Side-chain swaps in a minibinder against a Cellvibrionaceae acyl-CoA thioesterase

The surface that the binder covers on this Cellvibrionaceae acyl-CoA thioesterase consists mainly of two loops and the strands beside them. One loop is rich in charged side chains, while the other offers exposed backbone and hydrophobic groups. Nothing here is measured in a laboratory: every structure is modelled, and every effect is judged from a computed assessment of the interface.

The target sequence is: MLQPVAGQKIISETRMQIPFFDVDSLNIVWHGNYCKYFEVARCELLDKIGYDYTTMRDTGFAFPIVEMKIKYILPLRFQQNVLVRVELLEWEHRLKCDYKILDAETLAVHTTATSIQAAVALGDQHLQLVCPSVFTDKVAQYQMKLAEGALQ

The 93-residue binder starts as: SEINRRIMDYFKRNYPDQADILRDILEIALAFAEAGIPVVYPSRQRPPNPSPDSAGILEFFQLFYENNPGATPDGVVELTADDFRELLELLAE

In silico complex, binder last:
Amino acid sequence: MLQPVAGQKIISETRMQIPFFDVDSLNIVWHGNYCKYFEVARCELLDKIGYDYTTMRDTGFAFPIVEMKIKYILPLRFQQNVLVRVELLEWEHRLKCDYKILDAETLAVHTTATSIQAAVALGDQHLQLVCPSVFTDKVAQYQMKLAEGALQ
Amino acid sequence: SEINRRIMDYFKRNYPDQADILRDILEIALAFAEAGIPVVYPSRQRPPNPSPDSAGILEFFQLFYENNPGATPDGVVELTADDFRELLELLAE
């Protein structure tokens, strides 16, 4: 079998430290700054898959965010070290990611989120009801890479 | 249409756990179509290894395109807002 045997997660963690310019006078992150953390983590995952935003453009597609849900459970504070965990959940019809922001030391969950991106062809601005094969092939190749690593 | 109903009934019977996902996809697609942004299905771009959460949805759209008299299996096929409204009504039944 050339395909992954187990449902291995397509997941990445990015370590960050909360900077001063993201927080208010109480040293708590303003709710509008959270999408930046998700984007950094998502970009790192997409880079591992081999389909980062530069590759999207070069292959003729944009993947705009069409939906974002965020649950603010515990505040994030200035200088807090966090792990931003991103998992790719869907890639055939839409690019769907799940996120957690964890305290890097206690692993307490501070934030959960979900994003959905849809593929738009750059040439005509048409929404693609299925993700382009140039993307889904990269995901399949990455899944095979994960399976090969597990067998070694 | 009766064909679309049968396709939706097959989907609901075989992939009930994907019904919420299909609804979300159709609602986003309807919003874009109503805004005047064409929504297309590139039938030649079917992924070979769909995720478990999308396999039923891929089959649903393939059956929809294969059974609609105006659609071609080659190249890009555009769906209308009316198509998405019908499919959402059938899914909700």
């Amino acid at each position: 079998m050339l395909q992954p045997v187990a449902g291995q997660k397509i997941i990445s963690e990015t370590r960050m430290q909360i900077p001063f310019f993201d927080v208010d006078s109480l040293n708590i992150v303003w709710h509008g700054n959270y999408c930046k953390y998700f984007e950094v983590a998502r970009c790192e995952l997409l880079d591992k898959i081999g389909y980062d935003y530069t590759t999207m453009r070069d292959t003729g597609f944009a993947f705009p965010i069409v939906e974002m849900k965020i649950k603010y459970i515990l505040p994030l504070r200035f200088q807090q070290n966090v792990l931003v965990r991103v998992e790719l959940l869907e890639w055939e019809h839409r690019l769907k990611c799940d996120y957690k922001i964890l305290d890097a030391e206690t692993l307490a969950v501070h934030t959960t989120a979900t994003s959905i991106q849809a593929a738009v062809a750059l040439g005509d601005q048409h929404l693609q009801l299925v993700c382009p094969s140039v993307f889904t092939d990269k995901v399949a190749q990455y899944q095979m890479k994960l399976a090969e690593g597990a067998l070694q | 249409s009766e064909i679309n109903r049968r396709i939706m009934d097959y989907f609901k019977r075989n992939y009930p756990d994907q019904a919420d996902i299909l609804r979300d996809i159709l609602e986003i697609a309807l919003a874009f179509a109503e805004a005047g942004i064409p929504v297309v299905y590139p039938s030649r771009q079917r992924p070979p290894n769909p995720s478990p959460d999308s396999a039923g949805i891929l089959e649903f759209f393939q059956l929809f395109y294969e059974n609609n008299p105006g659609a071609t299996p080659d190249g890009v096929v555009e769906l209308t807002a009316d198509d998405f409204r019908e499919l959402l009504e059938l899914l909700a039944e």

In the starting model, the binder's first strand pairs with the target's backbone at Leu127 and Leu129. Binder Ile28 and Phe32 cover target Val66, while binder Ile25, Ser51, Ser54, Ile57 and Leu58 gather around target Glu92 and His93. Each mutant carries swaps in the binder and is compared with the parent sequence, the best design up to that point.

Ser51Tyr is expected to hurt. The loop serine hydrogen-bonds to target Glu92 through both backbone and side chain, whereas tyrosine lies against target Trp91 and Glu92 and bonds to the latter's backbone. The ring may be too bulky for this close approach, and the parent sequence stands.

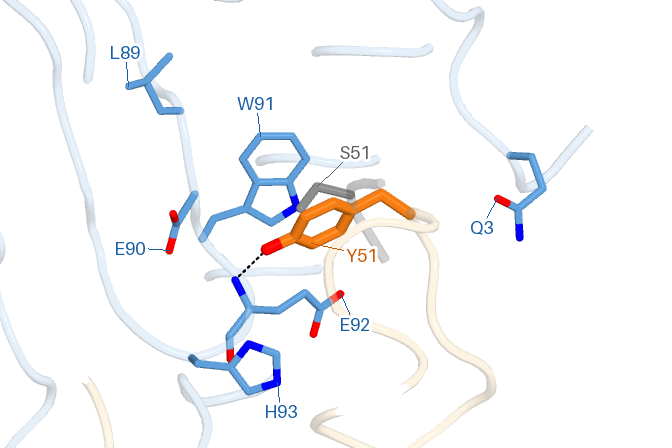
Ser51Tyr near target Trp91, Glu92 and His93, with the old side chain gray, the new one orange and target residues blue. Here and below, any dashes link polar atoms that lie close in one sampled model; the text follows the consensus of the predictions, so the two can differ.

Ile28Arg/Asn49Gly is also predicted to hurt and is dropped. Arginine in the second helix still meets target Val66, but brings a charge to a hydrophobic spot, and the loop glycine loses asparagine's hydrogen bond to target Gln3. Binder Phe32 also leaves target Val66, and binder Ser51 loses its bonds to target Glu92, suggesting a wider disturbance.

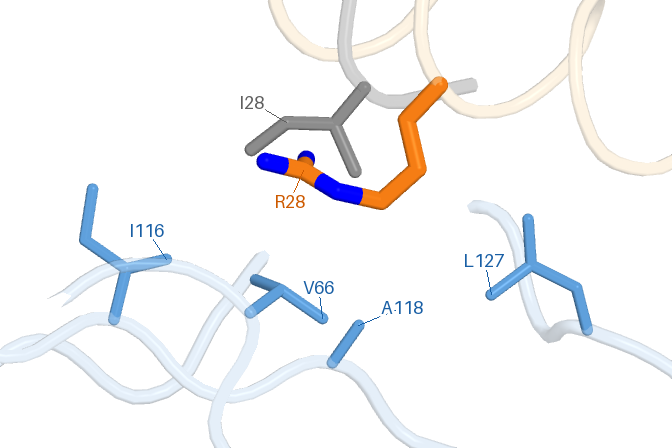
Ile28Arg beside target Val66, Ile116 and Leu127.

Ser51Thr/Tyr65His should make little difference, so the parent sequence remains. Threonine touches target Trp91 and Glu92 without serine's hydrogen bonds, and position 65, in the third helix, has no lasting target contact in either form. Those bonds therefore seem dispensable, which points to size as tyrosine's problem at position 51.

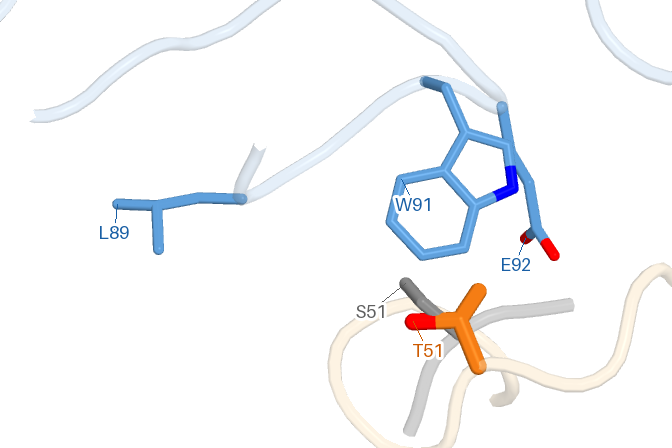
Ser51Thr beside target Trp91 and Glu92.

The models expect Phe32Tyr/Ser54Asn to hurt, and it is set aside. Phenylalanine in the second helix spans target Val66 and Leu127, but the more polar tyrosine keeps only Leu127. The loop asparagine merely skims target Glu92, against which serine had rested. Either loss could be responsible.

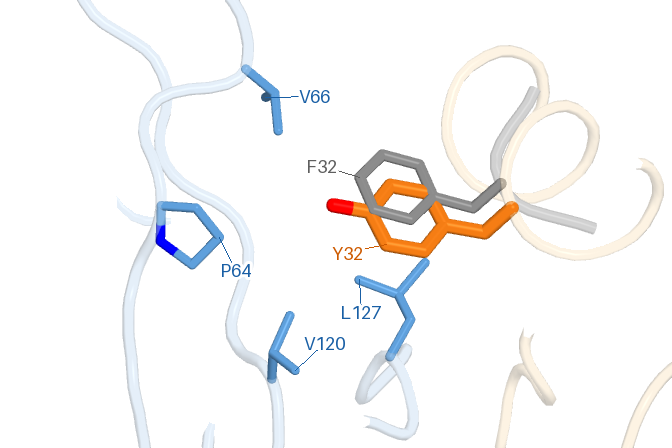
Phe32Tyr near target Val66 and Leu127.

Ile21Arg/Pro42Lys/Leu79Val is expected to help and becomes the parent sequence. In the second helix, arginine forms a salt bridge with target Glu90, which isoleucine hardly reached. In the first strand, lysine trades proline's contact with target Val130 for a hydrogen bond to target Gln128. The new polar contacts plausibly outweigh the retreat of binder Tyr41 and the shortened second-strand residue 79 from target Leu129.

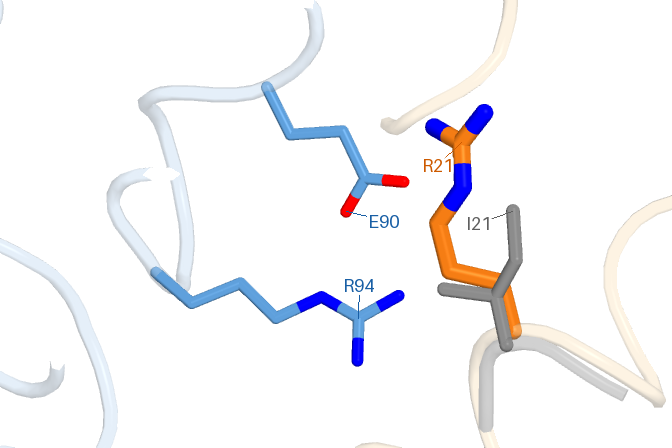
Ile21Arg with target Glu90 and Arg94.

Ile57Thr/Phe84Leu should help as well, and both swaps are carried forward. Threonine in the third helix preserves isoleucine's contact with target His93 and adds a hydrogen bond, a natural use for a hydroxyl beside an imidazole. Leucine in the fourth helix gives up phenylalanine's contact with target Leu129. The new bond is the likelier benefit, although neither swap is tested alone.

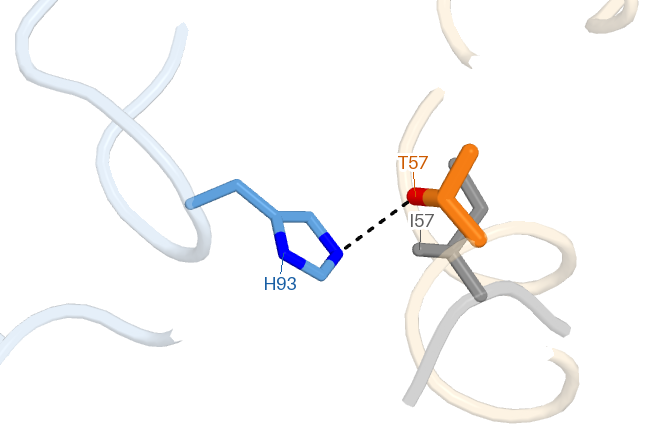
Ile57Thr beside target His93.

For Asn49Gly/Phe61Met the forecast is essentially no change, and neither swap is kept. Asn49 is by now only at the fringe of the interface, and glycine makes no regular contact. Methionine in the third helix preserves phenylalanine's contacts with target His93 and Leu129 and adds Val130, so a flexible hydrophobic chain apparently can replace the ring.

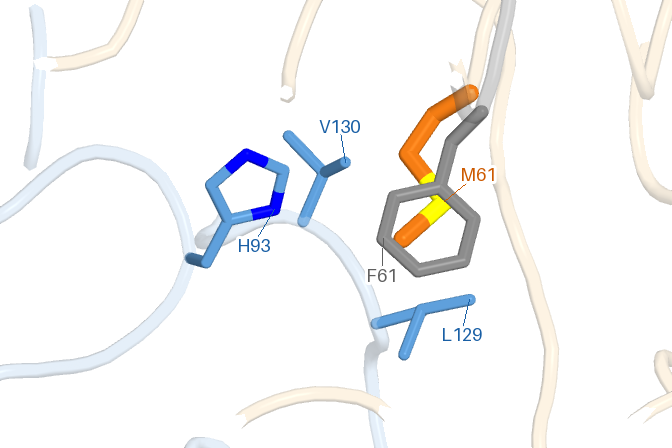
Phe61Met among target His93, Leu129 and Val130.

Arg44Gln is predicted to be neutral and is not adopted. Both side chains reach from a binder loop to target Val130, but only arginine hydrogen-bonds to the backbone of target Cys131. Neither that bond nor the charge seems to contribute much.

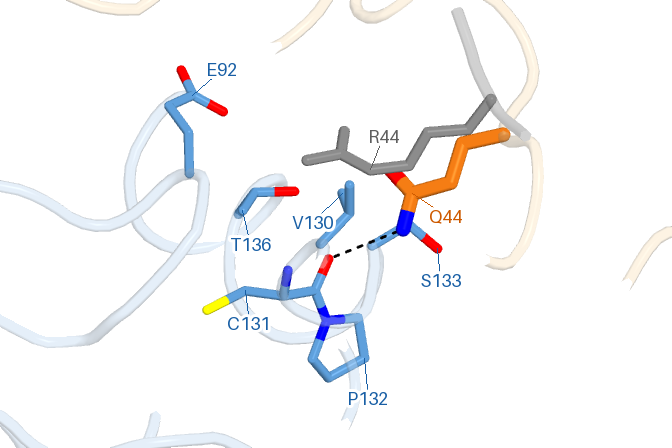
Arg44Gln near target Val130, Cys131 and Pro132.

Pro38Lys/Leu58Ala should neither help nor hurt, leaving the parent sequence in place. Just before the first strand, lysine keeps proline's contact with target His126 and its backbone bond to target Leu127. Alanine in the third helix largely forfeits leucine's contacts with target Glu92 and His93, and binder Thr57 fits less closely against His93, with no evident net cost.

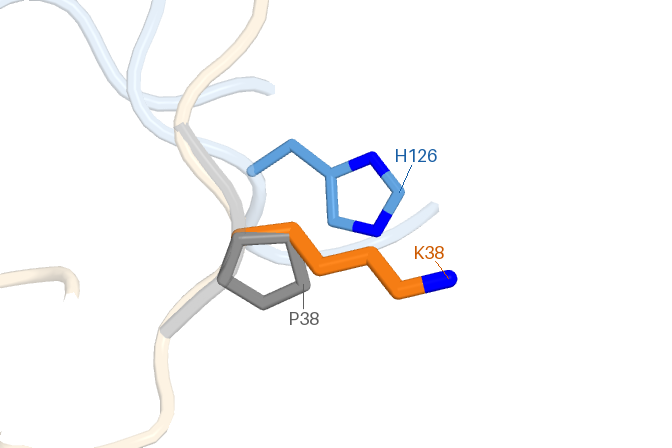
Pro38Lys beside target His126.

Little change is expected from Pro38Arg, which is likewise left behind. The contact with target His126 and the backbone bond to target Leu127 both persist. Position 38 seems to work mainly through its main chain, which would explain why such different side chains serve equally.

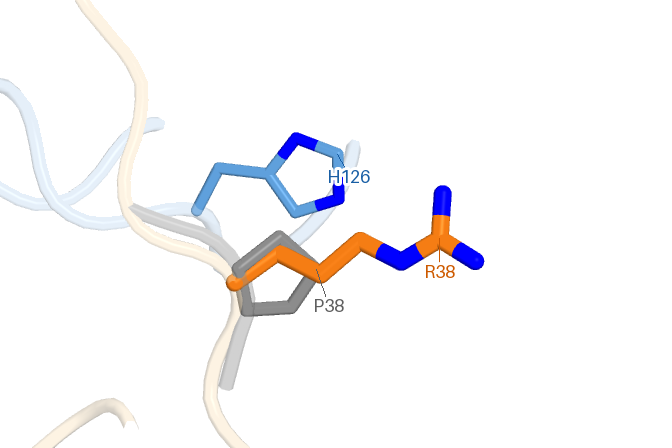
Pro38Arg beside target His126.

Ala29Asp/Thr57Asn is expected to hurt badly and is discarded. Aspartate in the second helix gains a salt bridge to target Arg94, but it places a carboxylate where alanine sat close to target Leu127 and Leu129. Asparagine still touches target His93 but lacks threonine's hydrogen bond. The cost of partly burying a charge, the missing bond, or both may overwhelm the new ion pair.

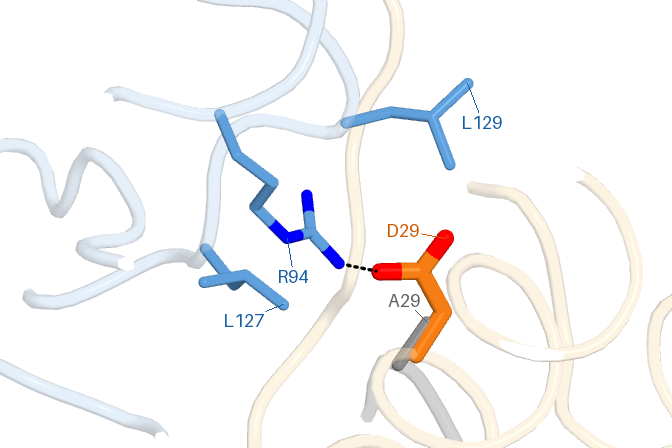
Ala29Asp near target Arg94, Leu127 and Leu129.

Asp24Glu is predicted to help, and it joins the parent sequence. Aspartate in the second helix scarcely reaches target Arg94, whereas glutamate, one methylene longer, forms a salt bridge with it. Since this swap comes alone and preserves the charge, the extra reach is the probable explanation.

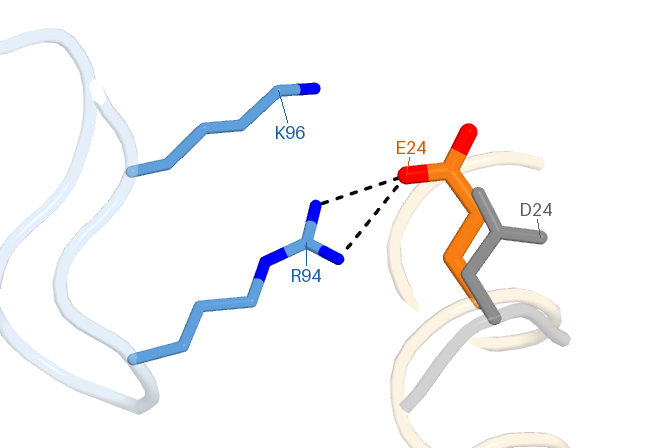
Asp24Glu near target Arg94 and Lys96.

Ile25Ala/Phe32Val should hurt severely and is rejected. Both swaps shrink the second helix's hydrophobic face: alanine all but loses isoleucine's contact with target His93, and valine keeps target Leu127 but loses Val66. Binder Leu58 and Phe61 also part from target His93, and binder Thr57 loses its hydrogen bond there. The larger side chains may help seat the neighboring helix too.

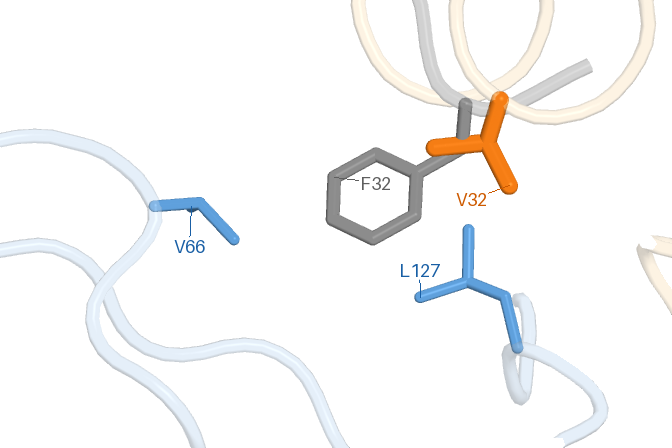
Phe32Val with target Val66 and Leu127.

The prediction for Arg21Asp/Ser54Ala/Leu58Ala is that it hurts, so the parent sequence holds. Aspartate pairs with target Arg94 but faces the like charge of target Glu90, arginine's former partner. Ala54 loses serine's hydrogen bond to target Glu92, Ala58 loses most of leucine's contacts, and binder Thr57 detaches from target His93. Because Leu58Ala was tolerated earlier, the other swaps are the stronger suspects.

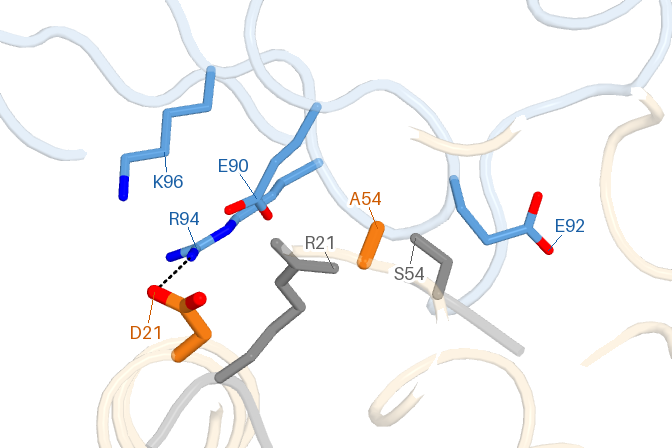
Arg21Asp and Ser54Ala near target Glu90, Glu92 and Arg94.

Lys42Leu/Ser54His is expected to hurt greatly and goes no further. Leucine loses lysine's hydrogen bond to target Gln128 and finds no steady partner. Histidine retains a hydrogen bond to target Glu92 and also touches target Glu90. Its bulk may strain the binder loop, but the contacts do not explain so large a decline.

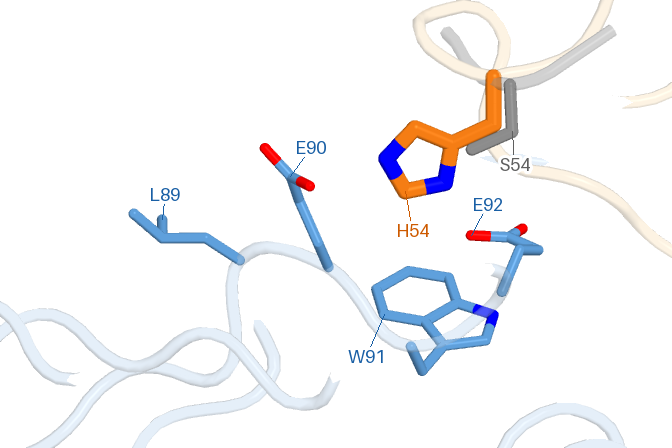
Ser54His near target Glu90, Trp91 and Glu92.

Glu24Leu/Phe32Met/Leu58Tyr, too, is predicted to hurt a great deal and is not retained. Leucine removes the salt bridge to target Arg94, and methionine, like the other replacements for Phe32, fails to reach target Val66. Tyrosine keeps Leu58's contacts with target Glu92, His93 and Val130, although binder Ser54 rests less closely against Glu92. The two losses on the second helix offer the simplest explanation.

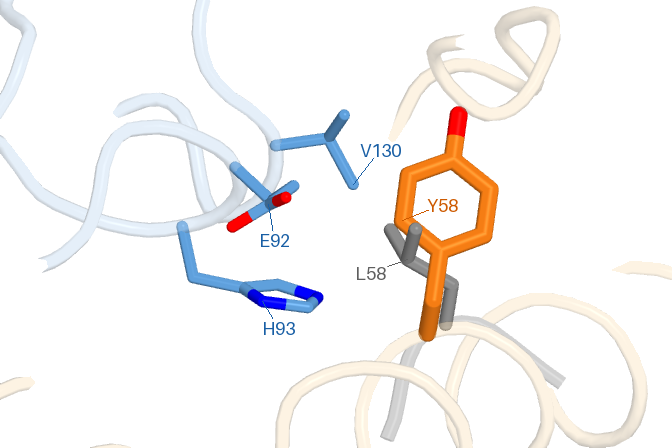
Leu58Tyr near target Glu92, His93 and Val130.

Ile37Tyr/Val39Trp should hurt substantially, and the parent sequence is unchanged. Position 37, in the loop before the first strand, stays peripheral, and tryptophan retains valine's contacts with target Leu127 and Leu129. However, the backbone bonds from binder Pro38 to target Leu127 and from binder Val40 to target Leu129 disappear. The added bulk probably pries the paired chains apart.

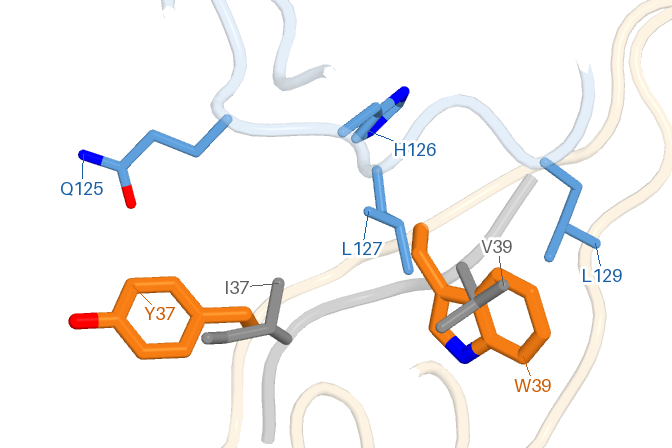
Val39Trp and Ile37Tyr along target Gln125, His126, Leu127 and Leu129.

Lys42Asp/Val79Leu is expected to help and is adopted. Aspartate gives up the hydrogen bond to target Gln128, so that bond appears inessential, and leucine restores the starting residue at position 79, which like valine touches target Leu129. Elsewhere, binder Gln45 gains a hydrogen bond to target Ser133 and binder Ile25 meets target Arg94, while binder Val40 and Leu58 each shed a contact. A small repositioning may underlie the gain, which cannot be assigned to either swap.

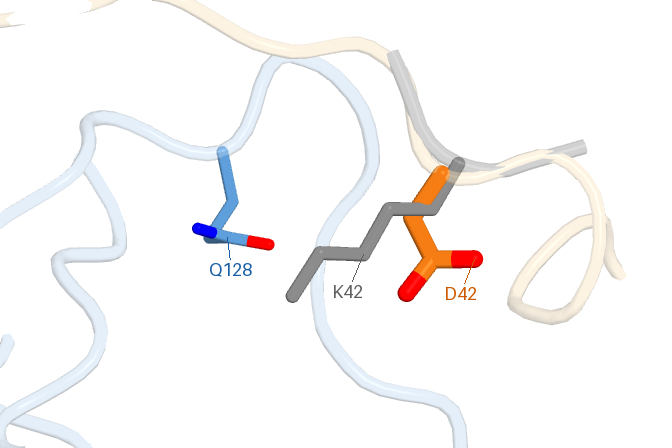
Lys42Asp beside target Gln128.

This mutant is the best design overall, with a confidently modelled interface and a large predicted improvement on the start. It carries Ile21Arg/Asp24Glu/Pro42Asp/Ile57Thr/Phe84Leu.

Its sequence is: SEINRRIMDYFKRNYPDQADRLREILEIALAFAEAGIPVVYDSRQRPPNPSPDSAGTLEFFQLFYENNPGATPDGVVELTADDLRELLELLAE

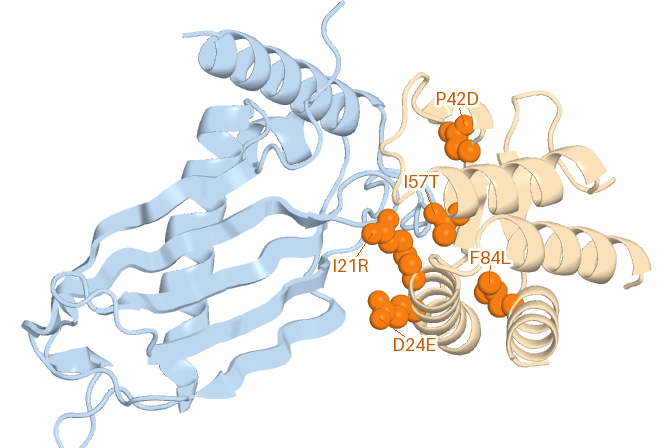
The final complex, with the target pale blue, the binder pale orange and side chains that differ from the start shown as orange spheres.

The predictions favor a binder whose residues 38 to 40 pair with the backbone of target Leu127 and Leu129, with a compact hydrophobic side chain at position 39. They favor isoleucine at 25 against target His93, isoleucine at 28 and phenylalanine at 32 over target Val66, and hydrophobic residues at 61 and 79 against target Leu129. Around the charged loop, they favor Arg21 opposite target Glu90, Glu24 reaching target Arg94, Thr57 bonding to target His93, and small hydroxyl residues at 51 and 54 beside target Glu92. Binder positions 38, 44, 49 and 58 appear more forgiving. Although most of the evidence comes from combined swaps, the models argue against shrinking the second helix's hydrophobic face, placing charge at 28 or 29, and crowding the paired strand or the serine loop with large rings.